# Sequence changes in a minibinder against a bacterial HigA-family antidote protein

The target is an addiction module antidote protein of the HigA family, from bacteria.

Target sequence: MAMHKPAHPGIILGEDILKEMKITITEGASRLGISRKTLSLVVNGKARIQADLAVKLEIVFNKPSAEHWLRMQSAYDLYYARLKMVA

Starting binder sequence: MSEKEKLLKEAIKVVKDFAKFVLKEIKEELKKDGKEEDIKEIKEIIKSKSKDFEEWIDKFWDIVRVLEDYGFFEPFYRLSIKLHSRLKSLLKQ

Here is the predicted structure of the unmutated complex.
Amino acid sequence: MAMHKPAHPGIILGEDILKEMKITITEGASRLGISRKTLSLVVNGKARIQADLAVKLEIVFNKPSAEHWLRMQSAYDLYYARLKMVA
Amino acid sequence: MSEKEKLLKEAIKVVKDFAKFVLKEIKEELKKDGKEEDIKEIKEIIKSKSKDFEEWIDKFWDIVRVLEDYGFFEPFYRLSIKLHSRLKSLLKQ
């Protein structure tokens, strides 16, 4: 059975972490040591969570782990890669 | 203070009840996939009495890892992330 469409992990970061903790994009970017533009693209699902950011997320927020962020990103990427092959 | 303690207790109970529900829904699928050790691990996490909040949340993240391939468990891992974030905010004061 085909997997259900996974949420982009950046949406999870924005909705389930930053919003829940009442952390603004500006504050979140500062804590993570990345540009505000980069974090904005990520939480809007327009940029990938790569290994560097995954490690920073683990350091700042403890959970999810860096490995888990990468697994969520891989699930999203594979879903769309497979969809492209069917087209 | 007392209100924050009530919220923590209720959040822990909700997560434990949800974990029990998830285990009931997937136990047969885990058995079919030969993952009986994962069933044991999930049961131990549900029964565990954590000495601190971070240790307890860490055990629920192990559940999320086990469940990530089962398709309809996205609500579970998003709930776990959301509750962890909310509790960190409340406990940090």

Every structure, contact and ranking described here is a model's prediction; none has been measured in an experiment.

## Round 1: R78E + S89E

Both mutations fall on helix 4 of the binder. Arg78 lies against the target's Ile12 and forms a salt bridge with its Asp16, while Ser89 only grazes the target's Met21. The pair is predicted to be harmful, and the starting design remains the best design so far. The model no longer settles on a placement for either new side chain. A likely contributor is Glu78, which would bring negative charge towards Asp16, but the two mutations are not separated here.

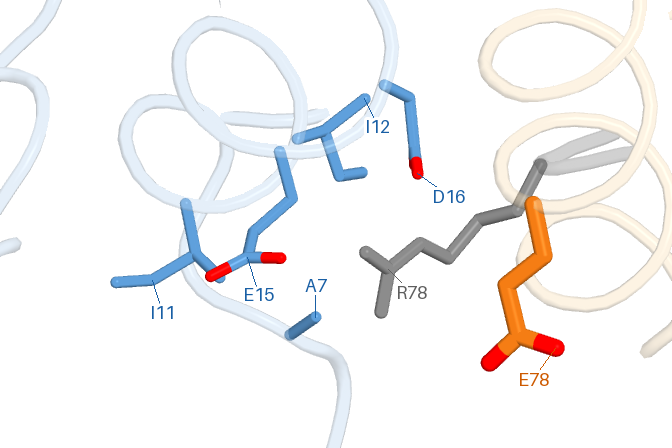
Close-up of R78E laid onto the earlier design's pose, with the old side chain gray, the new one orange and target residues including Ile12, Glu15 and Asp16 blue. Throughout, dashed lines are the polar contacts of just the one model drawn; a bond that most other predictions lack is treated as absent in the text.

## Round 2: R65E

Arg65, on helix 3 of the binder, sits close to the target's Arg71, a pairing of like charges. Reversing its charge is nevertheless expected to reduce affinity, and Arg65 stays. No reliable placement emerges for Glu65. The contacts do not explain this result, since an acid near Arg71 looks favorable on charge alone.

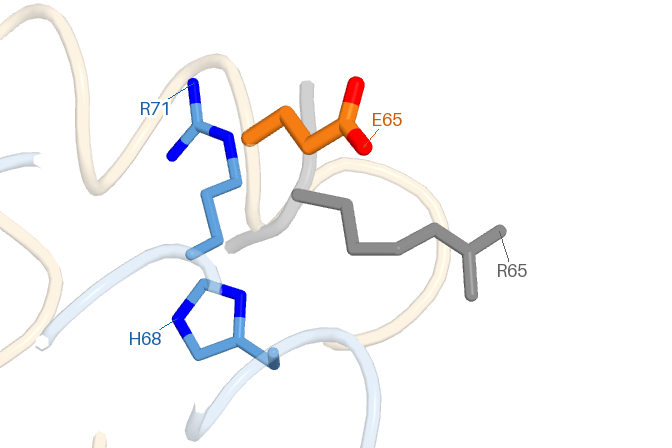
Close-up of R65E with the target's His68 and Arg71.

## Round 3: H84K + S85N

These neighbors are on helix 4. The binder's His84 rests against the target's Lys63; Ser85 uses its side chain to H-bond to the backbone of Asp16 and also touches Met21. The double mutant ranks lower than the best design so far, which is kept. Neither new residue is placed with certainty. Lysine at 84 would add positive charge beside Lys63, and asparagine is bulkier than serine; either could contribute, and the pair cannot say which does.

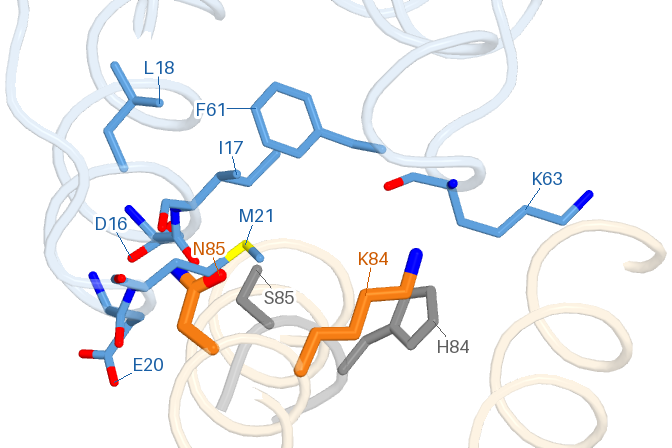
Close-up of S85N and H84K laid onto the earlier design's pose, with target residues including Asp16, Met21 and Lys63.

## Round 4: K82R

Lys82, on helix 4 of the binder, forms salt bridges with two target acids, Asp16 and Glu20. Arginine in its place is predicted to be harmless, with no clear gain, so lysine is retained. Arg82 keeps both salt bridges, which fits the preserved positive charge. Small contact changes elsewhere, including the loss of the binder's Glu54 H-bond to the target's Asn62, come with no visible shift in rank.

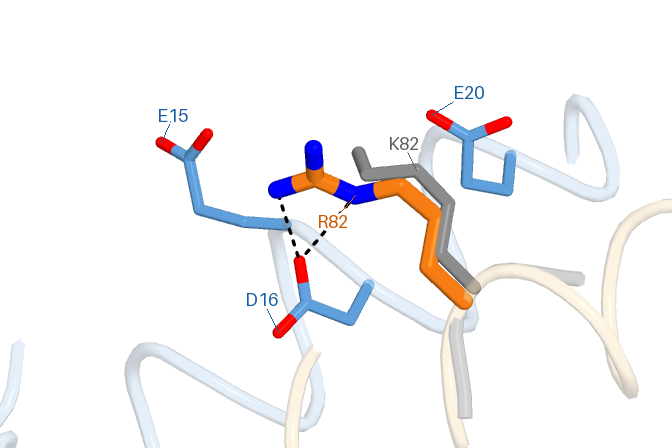
Close-up of K82R with the target's Glu15, Asp16 and Glu20.

## Round 5: S89D

Ser89, near the end of helix 4, makes only slight contact with the target's Met21. Aspartate here leaves the ranking about level, and the mutation is not carried forward. Asp89 does reach more of the target: it touches Met21 and forms a salt bridge with Lys22, as opposite charges would allow. That added contact brings no predicted advantage.

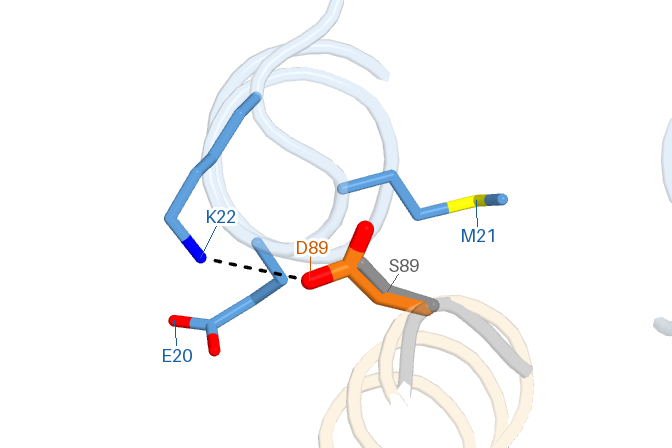
Close-up of S89D with the target's Glu20, Met21 and Lys22.

## Round 6: E68N + I81F

Glu68, on helix 3, forms a salt bridge with the target's Arg71. Ile81, on helix 4, lies against the target's Ile12, Asp16, Ile17 and Pro64. Changing both is predicted to weaken binding, and neither mutation is kept. The model finds no dependable position for either new side chain. Asparagine gives up the charge that pairs with Arg71, and phenylalanine is larger than isoleucine, but their separate effects remain unknown.

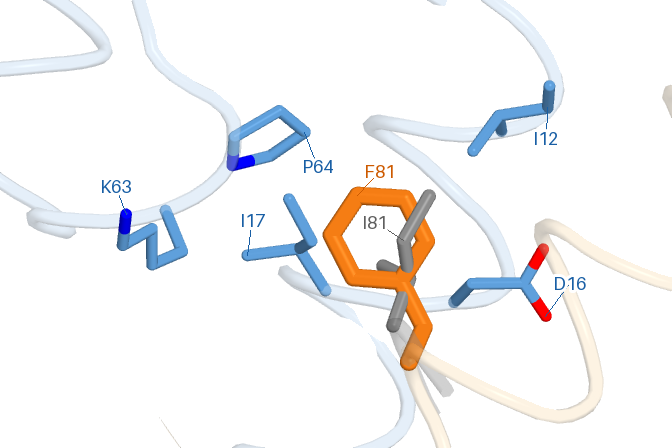
Close-up of I81F with target residues including Ile12, Ile17 and Pro64.

## Round 7: E68Y + H84G

The same Glu68, with its salt bridge to the target's Arg71, now becomes tyrosine, while His84, which rests against Lys63, loses its side chain. Together the mutations are predicted to be harmless, and the best design so far is unchanged. Tyr68 lies against the target's Arg71 and Met72, whereas Gly84 has no lasting contact. Tyrosine's broad ring may make up for the lost charge pairing, although the pair does not isolate its effect.

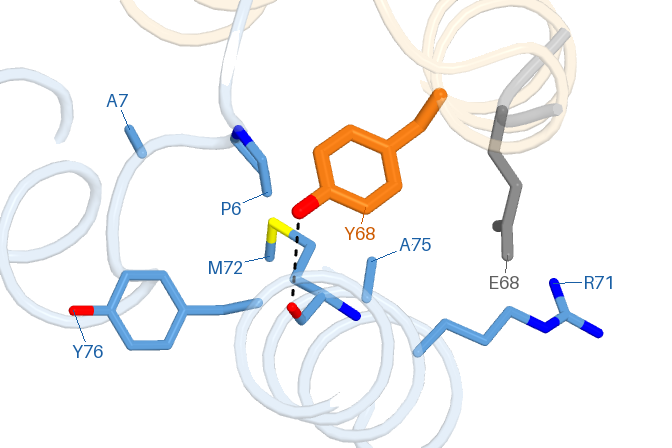
Close-up of E68Y with target residues including Pro6, Arg71 and Met72.

## Round 8: W61V

Trp61, on helix 3 of the binder, covers the target's Lys63, Pro64 and His68. Replacing it with valine is expected to reduce affinity, so tryptophan stays. The placement of Val61 is uncertain. Its much smaller side chain probably cannot cover the same three residues.

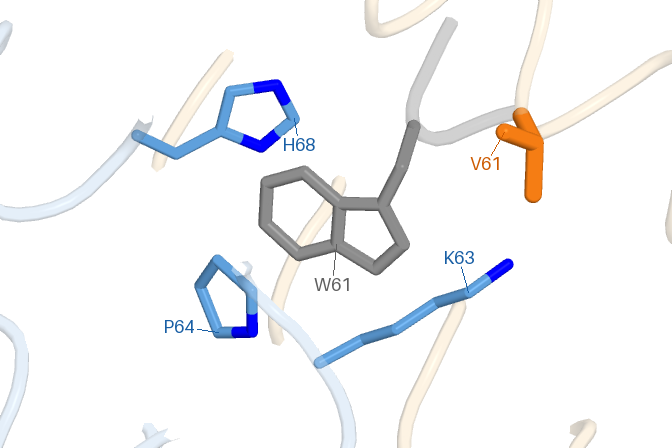
Close-up of W61V with the target's Lys63, Pro64 and His68.

## Round 9: I81E

Ile81 returns to the test alone, again starting from its contacts with the target's Ile12, Asp16, Ile17 and Pro64. Glutamate ranks lower, and isoleucine is retained. No trustworthy pose supports the new residue. The likely problem is a negative charge placed among greasy side chains and close to Asp16.

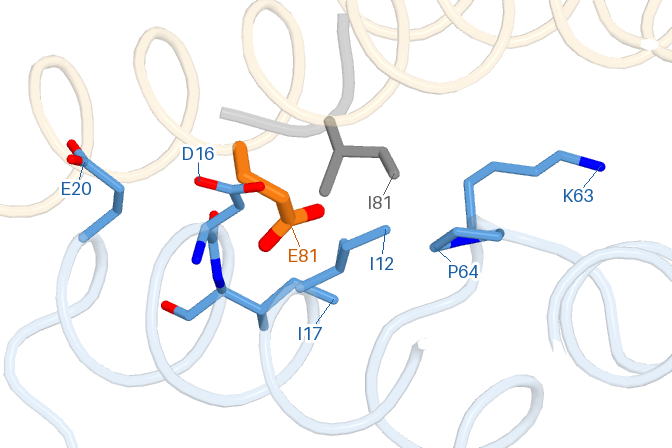
Close-up of I81E laid onto the earlier design's pose, with target residues including Ile12, Asp16 and Ile17.

## Round 10: R78I

Arg78 combines contact with the target's Ile12 and a salt bridge to Asp16. Isoleucine could keep the greasy contact but not the charge. The mutation is predicted to be harmful and is dropped. The model offers no firm placement for Ile78, and the missing positive charge beside Asp16 is the simplest explanation.

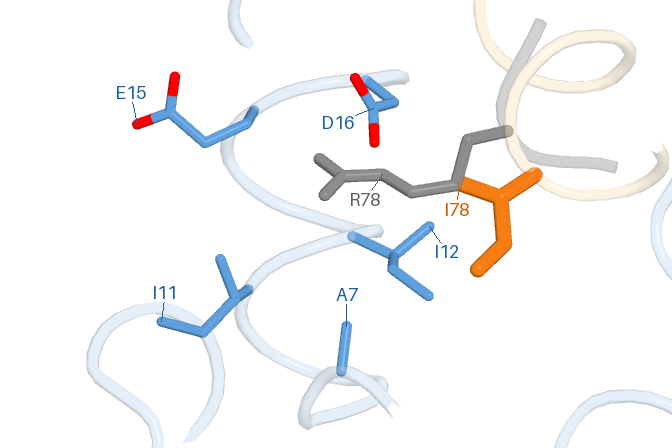
Close-up of R78I with target residues including Ile12, Glu15 and Asp16.

## Round 11: R78V

Valine makes a similar test at the same position, again removing the charge that Arg78 directs at the target's Asp16. It too is predicted to weaken binding, leaving Arg78 in place. Val78 has no well-defined pose. As with isoleucine, an uncharged side chain appears to be a poor substitute beside this acid.

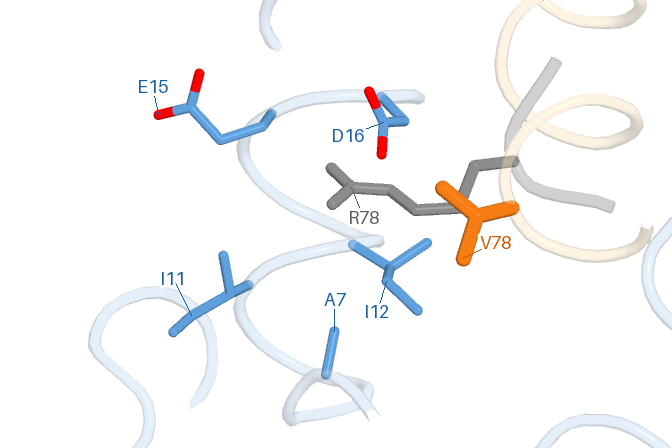
Close-up of R78V with target residues including Ile12, Glu15 and Asp16.

## Round 12: S85R

Ser85, on helix 4, H-bonds through its side chain to the backbone of the target's Asp16 and touches Met21. Arginine is expected to reduce affinity here, so serine remains. Arg85 is not placed reliably. Although acids lie nearby, the long side chain may be too large for a site that serine fills.

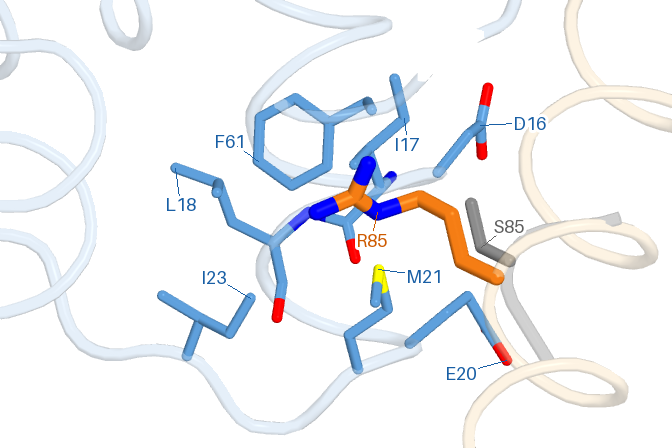
Close-up of S85R laid onto the earlier design's pose, with target residues including Asp16, Glu20 and Met21.

## Round 13: E68M + E74V

Two acids become greasy residues. Glu68 forms the salt bridge with the target's Arg71; Glu74, at the start of helix 4, comes only marginally near Lys5, Pro6 and Ala7. The pair ranks lower, and both glutamates are kept. Neither replacement has a clear pose. Loss of negative charge near Arg71 and Lys5 may matter, but the contributions cannot be divided.

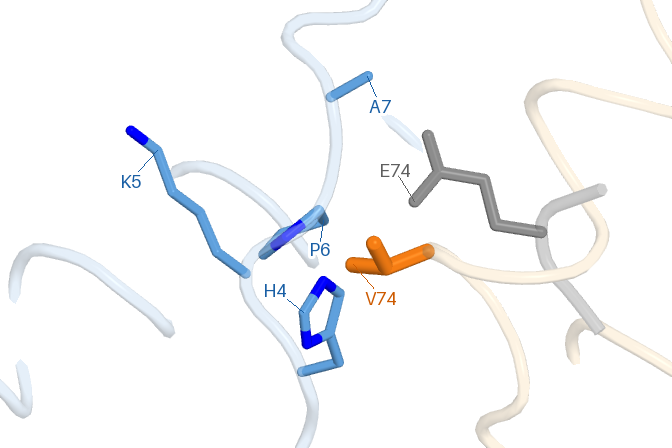
Close-up of E74V laid onto the earlier design's pose, with the target's His4, Lys5, Pro6 and Ala7.

## Round 14: V64S + F72P

Val64, on helix 3, has slight contact with the target's His68, and Phe72, in the loop before helix 4, has no steady contact. Changing both is predicted to be harmless, and neither mutation is adopted. Ser64 and Pro72 make no lasting contact of their own. Salt bridges to the target's Lys63 shift from the binder's Asp58 to Asp62, a like-for-like exchange that may help explain the level result.

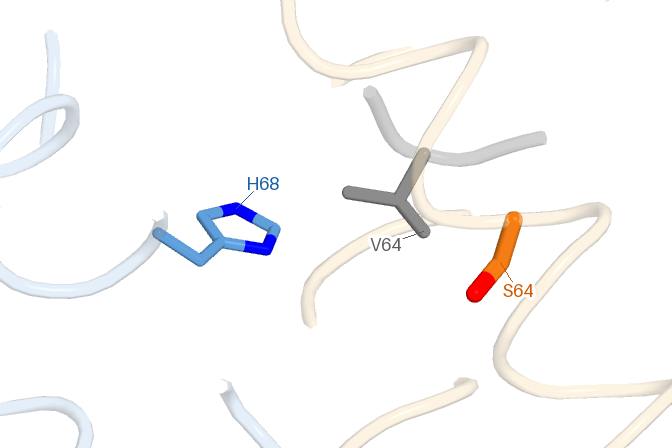
Close-up of V64S with the target's His68.

## Round 15: S89Y

Position 89 is tested again, with Ser89 still only brushing the target's Met21. Tyrosine is expected to enhance affinity, and S89Y enters the best design so far. Tyr89 lies against Met21 and Lys22. Its large aromatic side chain probably covers surface that serine is too small to reach.

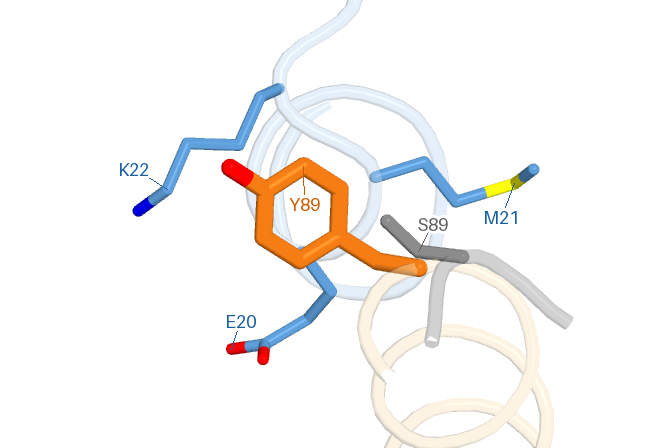
Close-up of S89Y with the target's Glu20, Met21 and Lys22.

## Round 16: Y77M

With Tyr89 in place, Tyr77 on helix 4 lies against the target's His68 and Met72. Methionine at 77 is predicted to be helpful, and Y77M joins S89Y. Met77 keeps Met72 but gives up His68. Elsewhere, Glu54 gains contacts with Asn62 and Lys63, while Glu68 loses its salt bridge with Arg71. This mixed exchange does not clearly account for the improvement.

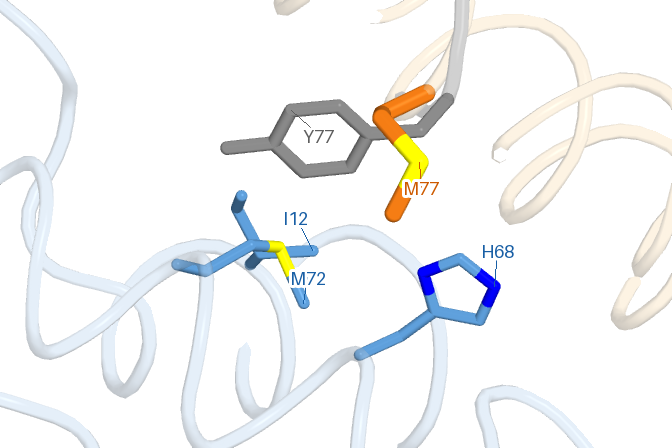
Close-up of Y77M with the target's Ile12, His68 and Met72.

## Round 17: F73Y + S85N

Phe73, near the start of helix 4, has no steady contact with the target. Ser85 holds its H-bond to the backbone of Asp16 and touches Glu20 and Met21. The pair ranks far lower, and the best design so far keeps both original residues. Neither new side chain is placed with confidence. Asparagine's extra bulk could disturb the serine site, though this pair alone cannot assign the blame.

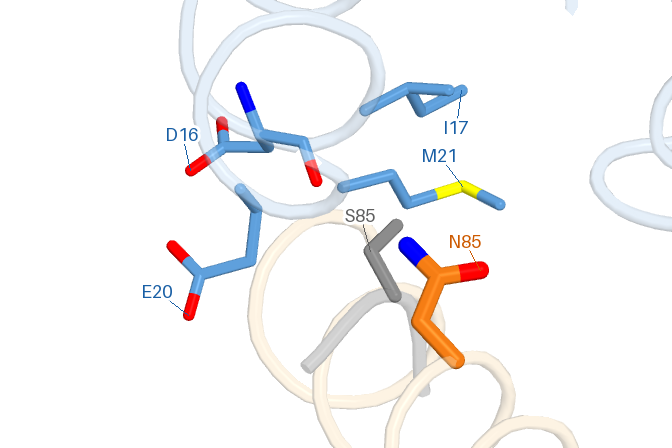
Close-up of S85N with the target's Asp16, Ile17, Glu20 and Met21.

## Round 18: F73Y + I81L

F73Y returns with a different partner. Phe73 still lacks a steady contact, and Ile81 lies against the target's Asp16, Ile17 and Pro64. This combination is predicted to strengthen binding, so both mutations are carried forward with S89Y and Y77M. Tyr73 gains an H-bond to His68, which its added hydroxyl makes possible, while Leu81 keeps all three of isoleucine's contacts. The salt bridge between Glu68 and Arg71 also reappears. The gain belongs to the pair.

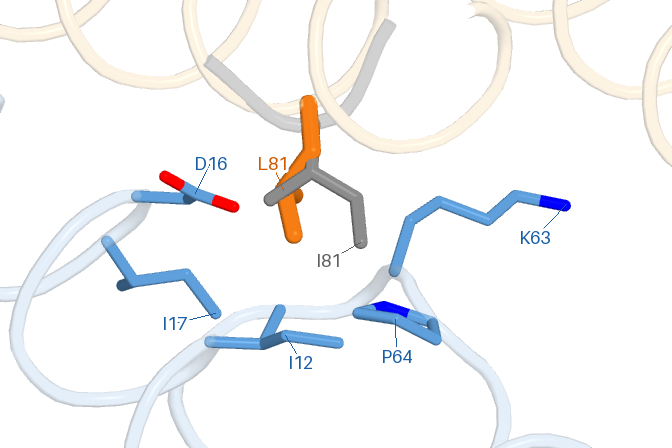
Close-up of I81L with target residues including Asp16, Ile17 and Pro64.

## Round 19: W56F

Trp56, on helix 3 of the binder, has no steady contact with the target. Phenylalanine nevertheless ranks lower, and tryptophan stays. Phe56 also makes no direct contact, but Glu68 loses its salt bridge with Arg71, and Arg86 loses its H-bond to the backbone of Glu20. The smaller ring may alter the binder's own packing and so act indirectly.

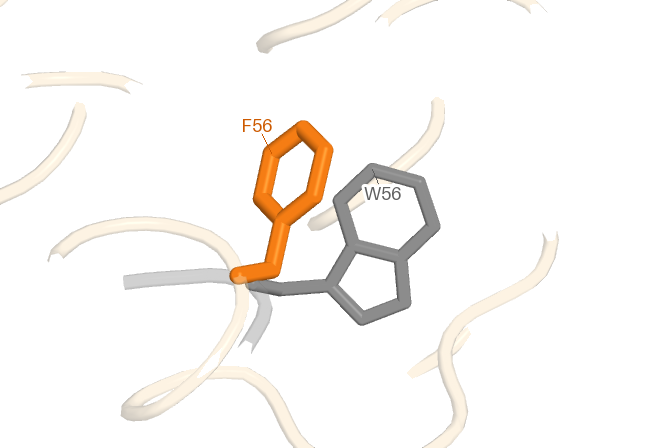
Close-up of W56F with the old binder laid onto the new pose, where no target residue is close enough to be drawn.

## The final design

The overall best is the design from Round 18, carrying F73Y, Y77M, I81L and S89Y. It ranks far higher than the starting design.

Final binder sequence: MSEKEKLLKEAIKVVKDFAKFVLKEIKEELKKDGKEEDIKEIKEIIKSKSKDFEEWIDKFWDIVRVLEDYGFYEPFMRLSLKLHSRLKYLLKQ

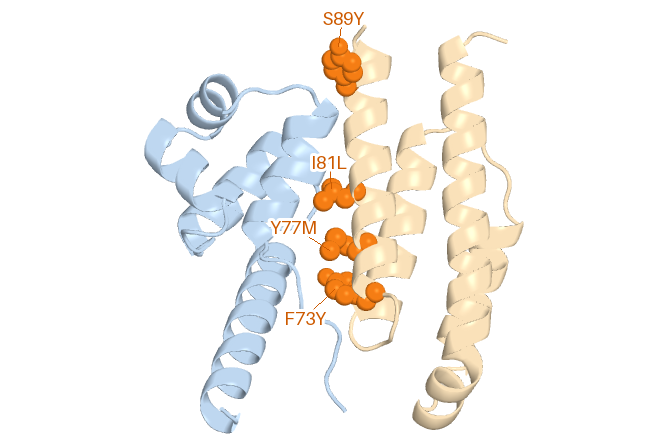
The whole final complex, with the target pale blue, the binder pale orange and the side chains that differ from the start shown as orange spheres.

## What this target wants from a binder

The predictions favor a helix 4 that presents positive charge to the target's acidic stretch of Glu15, Asp16 and Glu20. Arg78 is the clearest case: glutamate, isoleucine and valine all rank lower there, although glutamate was tested only in a pair. At 82, lysine and arginine serve equally well. Arg86 also pairs with Glu20, but was never varied.

Between these charges, position 81 favors a mid-sized greasy residue. Isoleucine and leucine both fit, glutamate does not, and phenylalanine is doubtful because it came with E68N. Position 85 favors a small serine: arginine is predicted to be harmful, and asparagine appears only in two unsuccessful pairs. At 89, tyrosine over Met21 and Lys22 is favored, while aspartate brings no gain.

On helix 3, a broad Trp61 suits Lys63, Pro64 and His68, and valine looks too small. Arg65 is best left alone, as is Trp56, despite its lack of direct contact. Glu68 can pair with Arg71, but tyrosine is tolerated alongside H84G, so the charge may not be essential. Met77 is favored over tyrosine for reasons the contacts leave open, and Tyr73 is promising but unproven on its own. Above all, the predictions advise against removing positive charge beside Asp16, putting an acid at 81, or crowding the serine site.